A cysteine lies among the helices of the binding site on this target, an Hpt domain-containing protein from Victivallis vadensis. It belongs to a largely nonpolar stretch of surface with an arginine at one end and a glutamate at the other.

Target sequence: MKSAILDHLRENFEITGDNAVMVLDTYCQTLERHVRELGAAINDEDILKIRAVTHSMMGCSSNVGAISILKRAGEINQAAHRRDLSAARRSYALLCEEVRNLD

Starting design, a 94-residue minibinder: MSENEKKIKAAAEKVDDDPEAQFNFIFLILKEINELRKNGTEEEVEKFMELLEEILEKIRNRKLKKFFRNALVDLEEILEEKRRRREGGGEEED

Computed backbone of the complex, before any changes:
């Protein structure tokens, strides 16, 4: 996953070297915060918060080319739009697995 | 550039403790540096350097300060290259 992000940054934005590492590190820190906030929002059944957090995740993930994270955040966003918390929880579990695999 | 400058100034107000703001800010600055490298005038590069210097004075996050110092070094190199091309334009004998 991380090497694909580095390739995306190089190919699409000419961001390489230490700058690419900085972007990747701040993305990962942001992602960790988003995952925590999303988990809390799902536990609170807070539809608006779920949609706000997943929208932010989609924007950040799209920018760095984190395609699997983008896809999962989109699924959770759509589940929240449908008010389908069971689908949101299932996709959140898969998201958490994918976040662990970034390392 | 005026549009990006407004975005950068707005982002700078929230960056010290918010990882998402930090990410967006870093990404925006790096994109602008690359745009200036390709298509920026010397004046545009100088103005962007002034903006980053102004913001650097206000941020306290140590990692961001290092990033800004490195960005200013990159912009200085860009500015020097543009000056060399302008001054050496009549000397281009390859």
């Amino acid at each position: 996953m991380k090497s694909a992000i580095l390739d995306h940054l190089r190919e699409n934005f000419e961001i390489t070297g230490d700058n690419a590492v900085m972007v990747l590190d701040t993305y990962c820190q942001t992602l960790e915060r988003h995952v925590r906030e999303l988990g809390a929002a799902i536990n609170d059944e807070d539809i608006l918060k779920i949609r706000a957090v997943t929208h932010s995740m989609m924007g950040c993930s799209s920018n760095v080319g984190a395609i699997s994270i983008l896809k999962r955040a989109g699924e959770i966003n759509q589940a929240a739009h449908r008010r389908d918390l069971s689908a949101a929880r299932r996709s959140y579990a898969l998201l958490c697995e994918e976040v662990r695999n970034l390392d | 550039m005026s549009e990006n400058e407004k975005k950068i100034k707005a982002a700078a107000e929230k960056v010290d403790d918010d990882p998402e703001a930090q990410f967006n800010f870093i990404f925006l600055i790096l994109k602008e540096i690359n745009e200036l490298r390709k298509n920026g005038t010397e004046e545009e590069v100088e103005k962007f350097m002034e903006l980053l210097e102004e913001i650097l004075e206000k941020i306290r996050n140590r990692k961001l300060k290092k990033f800004f110092r490195n960005a200013l070094v990159d912009l200085e190199e860009i500015l020097e290259e543009k000056r060399r091309r302008r001054e050496g334009g009549g000397e281009e004998e390859d």

The binder lays its second helix across the site, with additional contacts from the preceding loop and the fourth helix. All structures and changes in binding described here are computed, and none is measured experimentally.

## Variant 1: position 27

Phe27→Val shrinks a second-helix residue that rests against target Phe13, Ile15 and Asn63. The variant is predicted to bind worse than the starting design. Valine keeps only Asn63, and although binder Lys31 gains a hydrogen bond to that residue, binder Asn34 loses its bond to the target Phe13 backbone. The shorter side chain probably leaves the nonpolar patch less well covered.

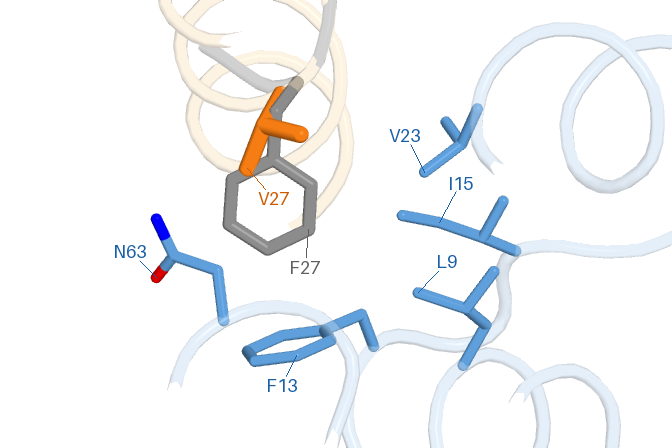
Phe27→Val beside target Phe13, Ile15 and Asn63, with the old side chain gray, the new one orange and target residues blue. The close-ups each come from a single predicted structure, whose polar contacts are dashed; only those that persist from model to model count as bonds in the text.

## Variant 2: positions 19, 20 and 26

Pro19→Thr/Glu20→Leu/Ile26→Tyr alters the first half of the second helix. Proline meets target Gln29, Thr30 and Arg33, glutamate touches target Thr30 and hydrogen-bonds to His34, and isoleucine lies on target Met22 and Thr26. Predicted affinity decreases sharply, and the binder cannot be placed reliably. A lost hydrogen bond or crowding by tyrosine could contribute, but the effects are not separable.

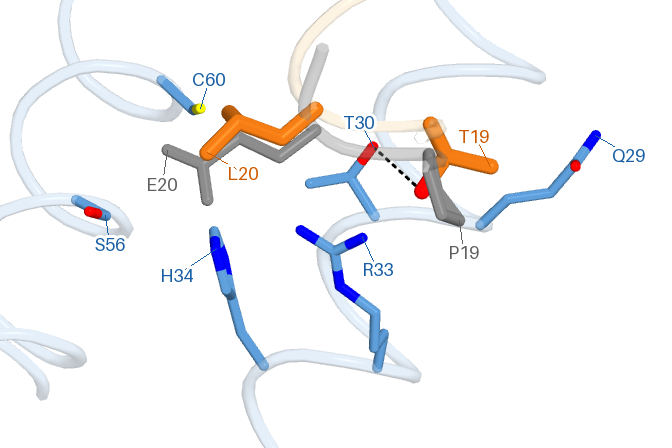
Glu20→Leu and Pro19→Thr near target Gln29, Thr30, Arg33 and His34.

## Variant 3: position 20

Glu20→Pro replaces only the glutamate that reaches target Thr30 and His34. The calculation disfavors it and yields no dependable bound structure. Proline cannot supply the carboxylate's hydrogen bond and also constrains the backbone, either of which may matter here.

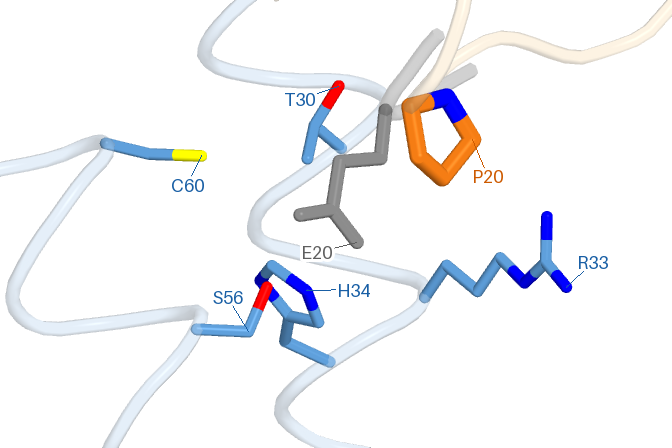
Glu20→Pro with target Thr30, Arg33 and His34.

## Variant 4: positions 24, 30 and 31

In Asn24→Tyr/Leu30→Gln/Lys31→Met, the original asparagine grazes target Cys60, the leucine sits against target Ile15 and Asn19, and the lysine lies along target Phe13. This variant is expected to be a weaker binder, and its placement is uncertain. A polar glutamine may be a poor partner for target Ile15, though the other replacements could be equally responsible.

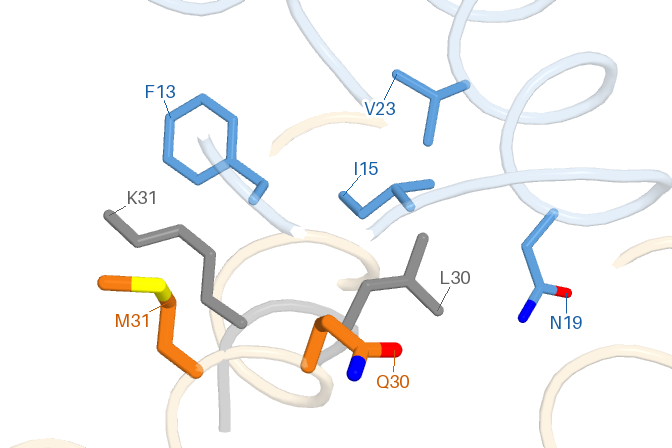
Leu30→Gln and Lys31→Met opposite target Phe13, Ile15 and Asn19.

## Variant 5: position 18

Asp18→Trp changes the loop residue just before the second helix, which forms a salt bridge with target Arg33. The modelled interface deteriorates severely, leaving no trustworthy contacts to inspect. The likely cost is the loss of a charge pair, perhaps compounded by fitting a large ring into the space of a small acid.

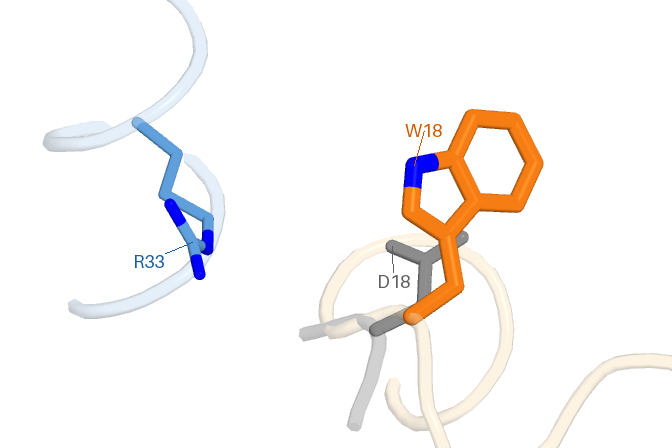
Asp18→Trp next to target Arg33.

## Variant 6: positions 18, 30, 38 and 67

Asp18→Lys/Leu30→Gly/Lys38→Asn/Phe67→Tyr spans the interface. Binder Asp18 and Lys38 pair with target Arg33 and Glu14 respectively, the leucine covers target Ile15 and Asn19, and the fourth-helix phenylalanine touches target Met22. Predicted affinity decreases.

Both salt bridges disappear and glycine only brushes target Phe13, while tyrosine retains target Met22 and adds Asn19. The lost charge pairs and leucine packing plausibly outweigh that addition.

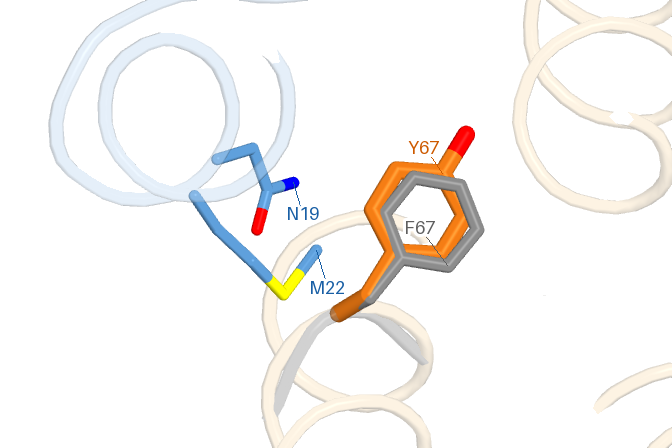
Phe67→Tyr near target Asn19 and Met22, with the old binder superimposed on the new pose.

## Variant 7: positions 26, 27 and 63

Ile26→Ala/Phe27→Leu/Lys63→Leu affects the isoleucine on target Met22 and Thr26, the ring on target Phe13, Ile15 and Asn63, and a fourth-helix lysine that also reaches Met22. The result is predicted to bind far worse, with no well-defined docking. Trimming adjacent nonpolar side chains may hollow out the middle of the interface, although no replacement is isolated.

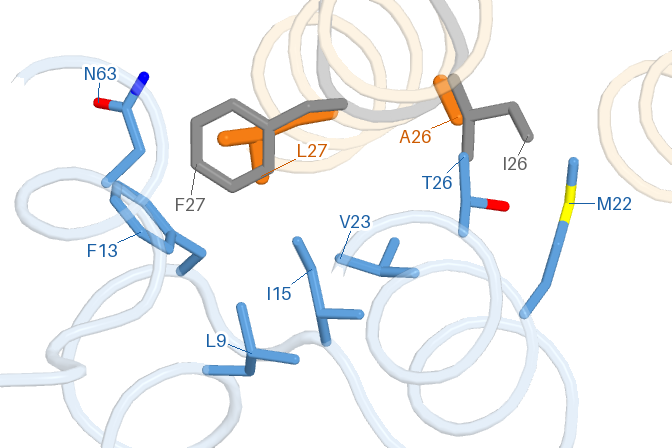
Phe27→Leu and Ile26→Ala among target Phe13, Ile15, Met22, Thr26 and Asn63.

## Variant 8: position 34

Asn34→Tyr exchanges a residue late in the second helix that hydrogen-bonds to the backbone of target Phe13 and Glu14. The modelled interface improves, and this variant becomes the running best.

Tyrosine gives up those hydrogen bonds and lies against the same target residues instead. A broad ring probably buries more surface, whereas hydrogen bonds at an interface edge compete with water and may add little.

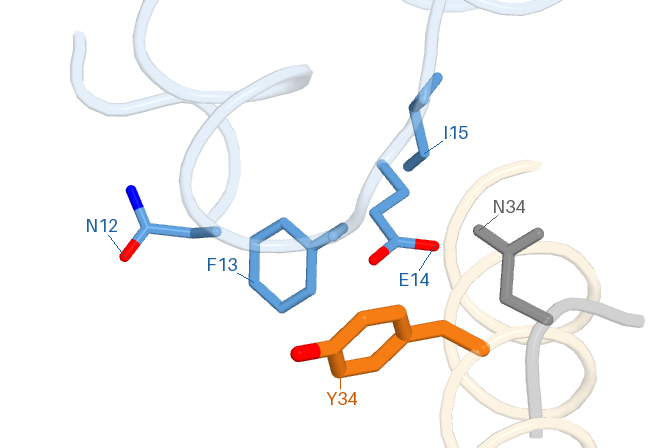
Asn34→Tyr alongside target Asn12, Phe13, Glu14 and Ile15.

## Variant 9: positions 23, 27 and 34

Phe23→Tyr/Phe27→His/Tyr34→Phe swaps rings along the second helix. Binder Phe23 nestles among target Val23, Thr26, Tyr27, Cys60 and Val64, while the other two rings both meet target Phe13. The calculation strongly disfavors the combination and settles on no reliable arrangement. Adding polar groups at binder positions 23 and 27 may be costly, since buried donors and acceptors need partners.

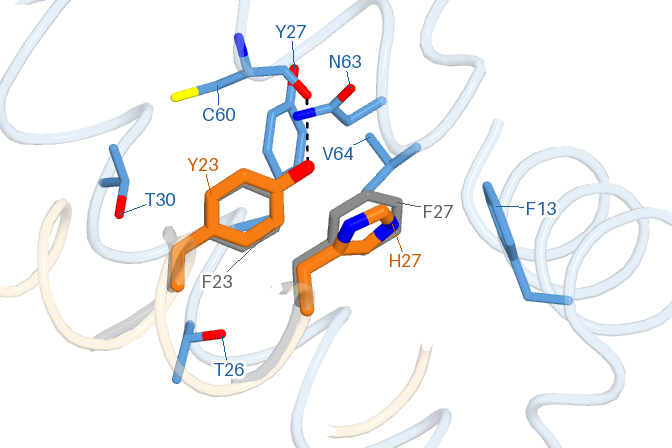
Phe23→Tyr and Phe27→His with target Phe13, Tyr27, Cys60, Asn63 and Val64.

## Variant 10: position 13

Glu13→Lys reverses a charge on the binder's first helix, at a position with no persistent target contact. Predicted affinity is essentially unchanged, and the replacement is not kept. Lysine does not engage the target either, which presumably explains the indifference.

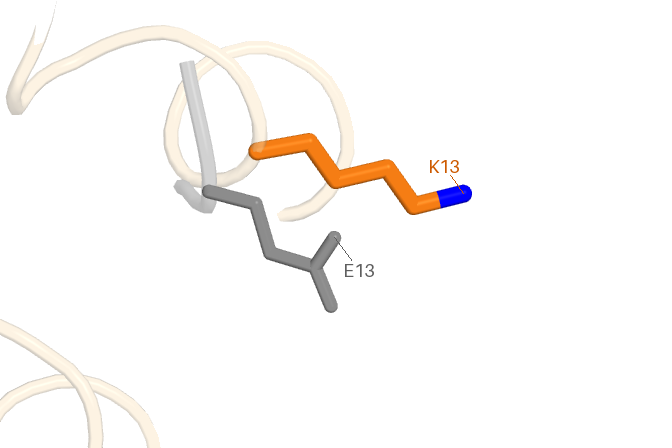
Glu13→Lys with the old binder overlaid on the new pose and no target residue near enough to draw.

## Variant 11: position 24

Asn24→Tyr, this time alone, enlarges the residue that skims target Cys60. The variant is expected to be a weaker binder than the running best. Tyrosine makes fuller contact with the cysteine, so the contacts do not explain the decline.

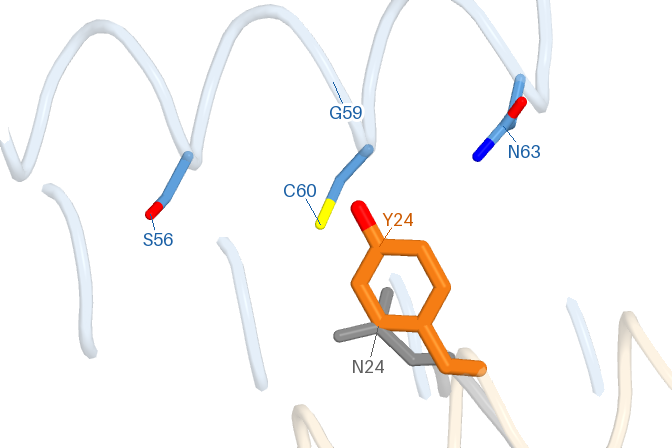
Asn24→Tyr facing target Ser56, Gly59, Cys60 and Asn63.

## Variant 12: position 23

Phe23→Gly removes the ring seated among target Val23, Thr26, Tyr27, Cys60 and Val64. The modelled interface deteriorates. Only a glancing contact with target Thr26 remains at this position, so an unfilled pocket is the likely cause, and glycine may also loosen the helix.

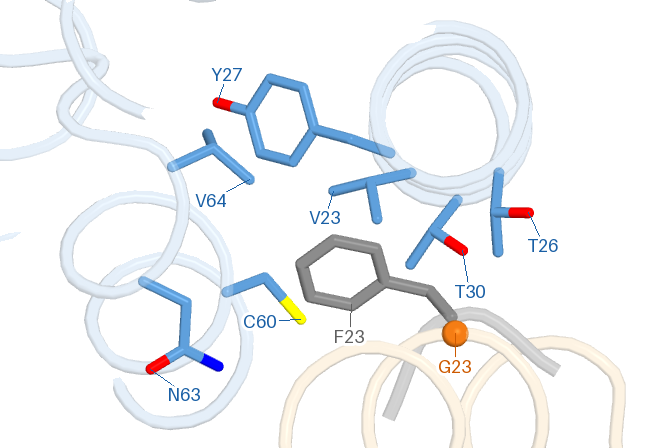
Phe23→Gly amid target Val23, Thr26, Tyr27, Cys60 and Val64.

## Variant 13: positions 22, 30, 34 and 67

Gln22→Gly/Leu30→Met/Tyr34→Leu/Phe67→His replaces a glutamine that just reaches target Thr26, the leucine on target Ile15 and Asn19, the tyrosine on target Phe13 and Glu14, and the phenylalanine on target Met22. Predicted affinity decreases steeply, and the new contacts are too uncertain to read. A helical glycine, the missing tyrosine ring and a more polar neighbor for Met22 could each play a part.

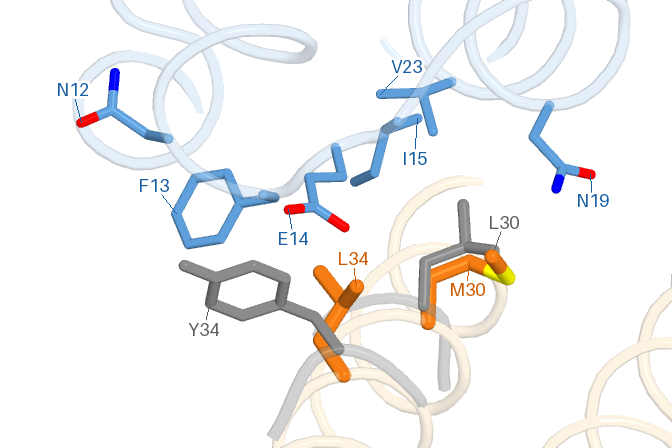
Tyr34→Leu and Leu30→Met near target Phe13, Glu14, Ile15 and Asn19, with the variant superimposed on the earlier design's pose.

## Variant 14: positions 19, 29, 39 and 43

Pro19→Ile/Ile29→Val/Asn39→His/Glu43→Gly includes just one residue in steady contact with the target. In the running best, that proline touches target Gln29 and makes a backbone hydrogen bond to Thr30. The variant is favored by the calculation, and all four replacements are carried forward.

Isoleucine preserves those interactions and extends to target Thr26 and Arg33, while binder Phe27 picks up target Leu9. The other new residues stay clear of the target. Extra packing by isoleucine is the simplest explanation, but indirect effects of its companions cannot be excluded.

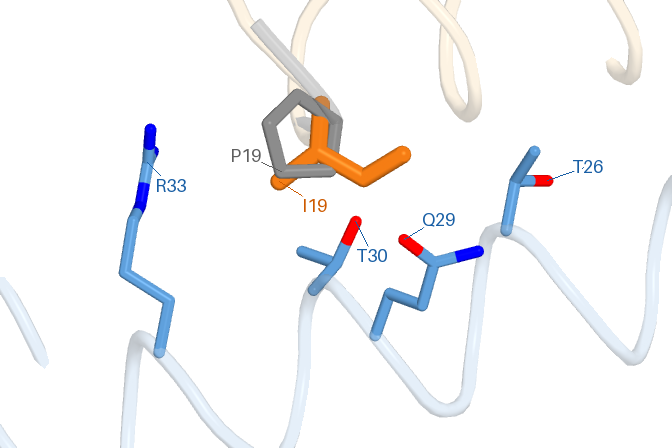
Pro19→Ile against target Thr26, Gln29, Thr30 and Arg33.

## Variant 15: positions 27, 47 and 53

Phe27→Val/Lys47→Arg/Glu53→Arg changes the ring that now touches target Leu9, Phe13, Ile15 and Asn63, along with two third-helix residues off the interface. It is predicted to bind about as well as the running best, which stays in place.

Valine meets target Val23 and Asn63, binder Lys31 again hydrogen-bonds to Asn63, and binder Phe23 loses target Val23. Neither arginine engages the target. Since valine is disfavored in variant 1, its cost appears to depend on the surrounding sequence.

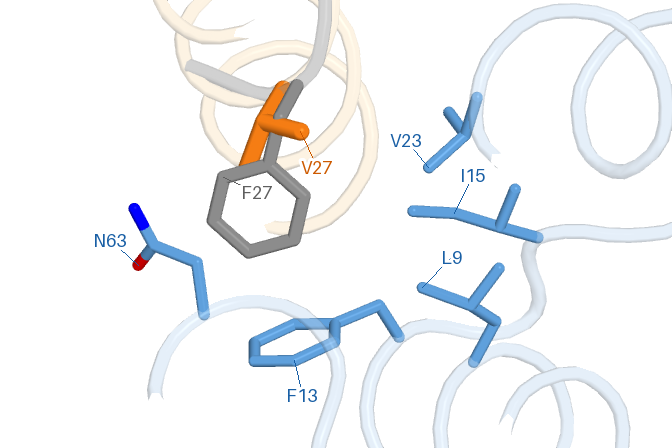
Phe27→Val with target Leu9, Phe13, Ile15, Val23 and Asn63.

## Variant 16: positions 24, 26 and 64

Asn24→Tyr/Ile26→Leu/Leu64→Ile involves the asparagine at the fringe of target Cys60, the isoleucine now resting on target Met22 alone, and a fourth-helix leucine without a target partner. Predicted affinity increases, making this the running best.

Tyrosine lies on target Cys60 and hydrogen-bonds to its backbone, and binder Leu26 spans target Met22 and Thr26. Binder Ile19, Glu20 and Phe27 gain contact with target Thr30, Cys60 and Val23 respectively. The same tyrosine lacks that hydrogen bond in variant 11, so the accompanying or previously adopted replacements may seat the helix in a way that lets it form. The gain belongs to the combination.

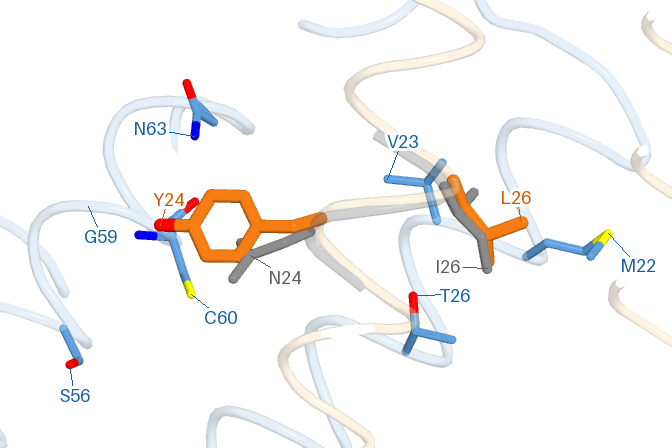
Ile26→Leu and Asn24→Tyr beside target Met22, Thr26, Gly59 and Cys60.

## Variant 17: position 27

Phe27→His puts a smaller, polar ring where phenylalanine contacts target Leu9, Phe13, Ile15, Val23 and Asn63. The variant is predicted to bind worse and is not adopted. Histidine keeps target Phe13 and Asn63 and hydrogen-bonds to the latter's backbone, but loses the aliphatic partners. The new bond apparently does not repay that lost packing.

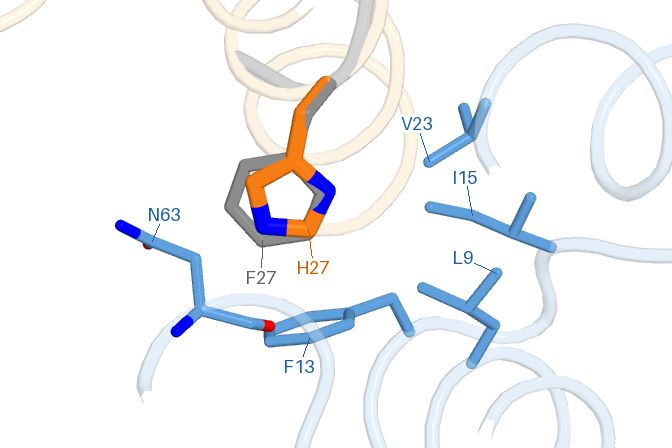
Phe27→His surrounded by target Leu9, Phe13, Ile15, Val23 and Asn63.

## The resulting design and the target's preferences

The overall best is variant 16, which carries Pro19→Ile/Asn24→Tyr/Ile26→Leu/Ile29→Val/Asn34→Tyr/Asn39→His/Glu43→Gly/Leu64→Ile. It is predicted to bind far better than the starting design, and its interface is modelled with confidence.

Final sequence: MSENEKKIKAAAEKVDDDIEAQFYFLFLVLKEIYELRKHGTEGEVEKFMELLEEILEKIRNRKIKKFFRNALVDLEEILEEKRRRREGGGEEED

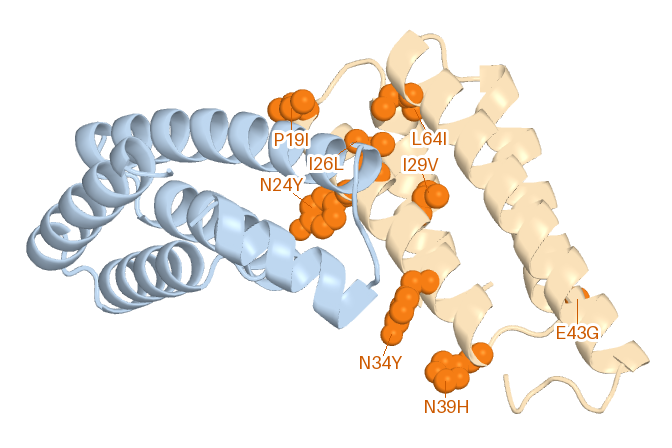
The whole final complex, with the target pale blue, the binder pale orange and side chains that differ from the start as orange spheres.

The predictions favor a helix with a nonpolar center. Binder Phe23 fills the pocket by target Tyr27, Cys60 and Val64, and binder Phe27 covers target Leu9, Phe13 and Ile15. Around them, binder Leu26 and Phe67 share target Met22, and binder Leu30 rests on target Ile15 and Asn19. Tyrosine at binder position 34, against target Asn12, Phe13 and Glu14, is the only gain traced to a single replacement. Binder Ile19, Tyr24 and Leu26 are favored within combinations, and Tyr24 is disfavored when introduced alone.

At the ends, the favored designs keep complementary charges: binder Asp18 and Glu20 toward target Arg33 and His34, and binder Lys38 toward target Glu14. The predictions argue against tryptophan at binder position 18, proline at 20, glycine at 23 and histidine at 27, while valine at 27 is tolerated in only one setting. Overall, they favor keeping the central side chains large and nonpolar and adding packing around them with the salt bridges intact.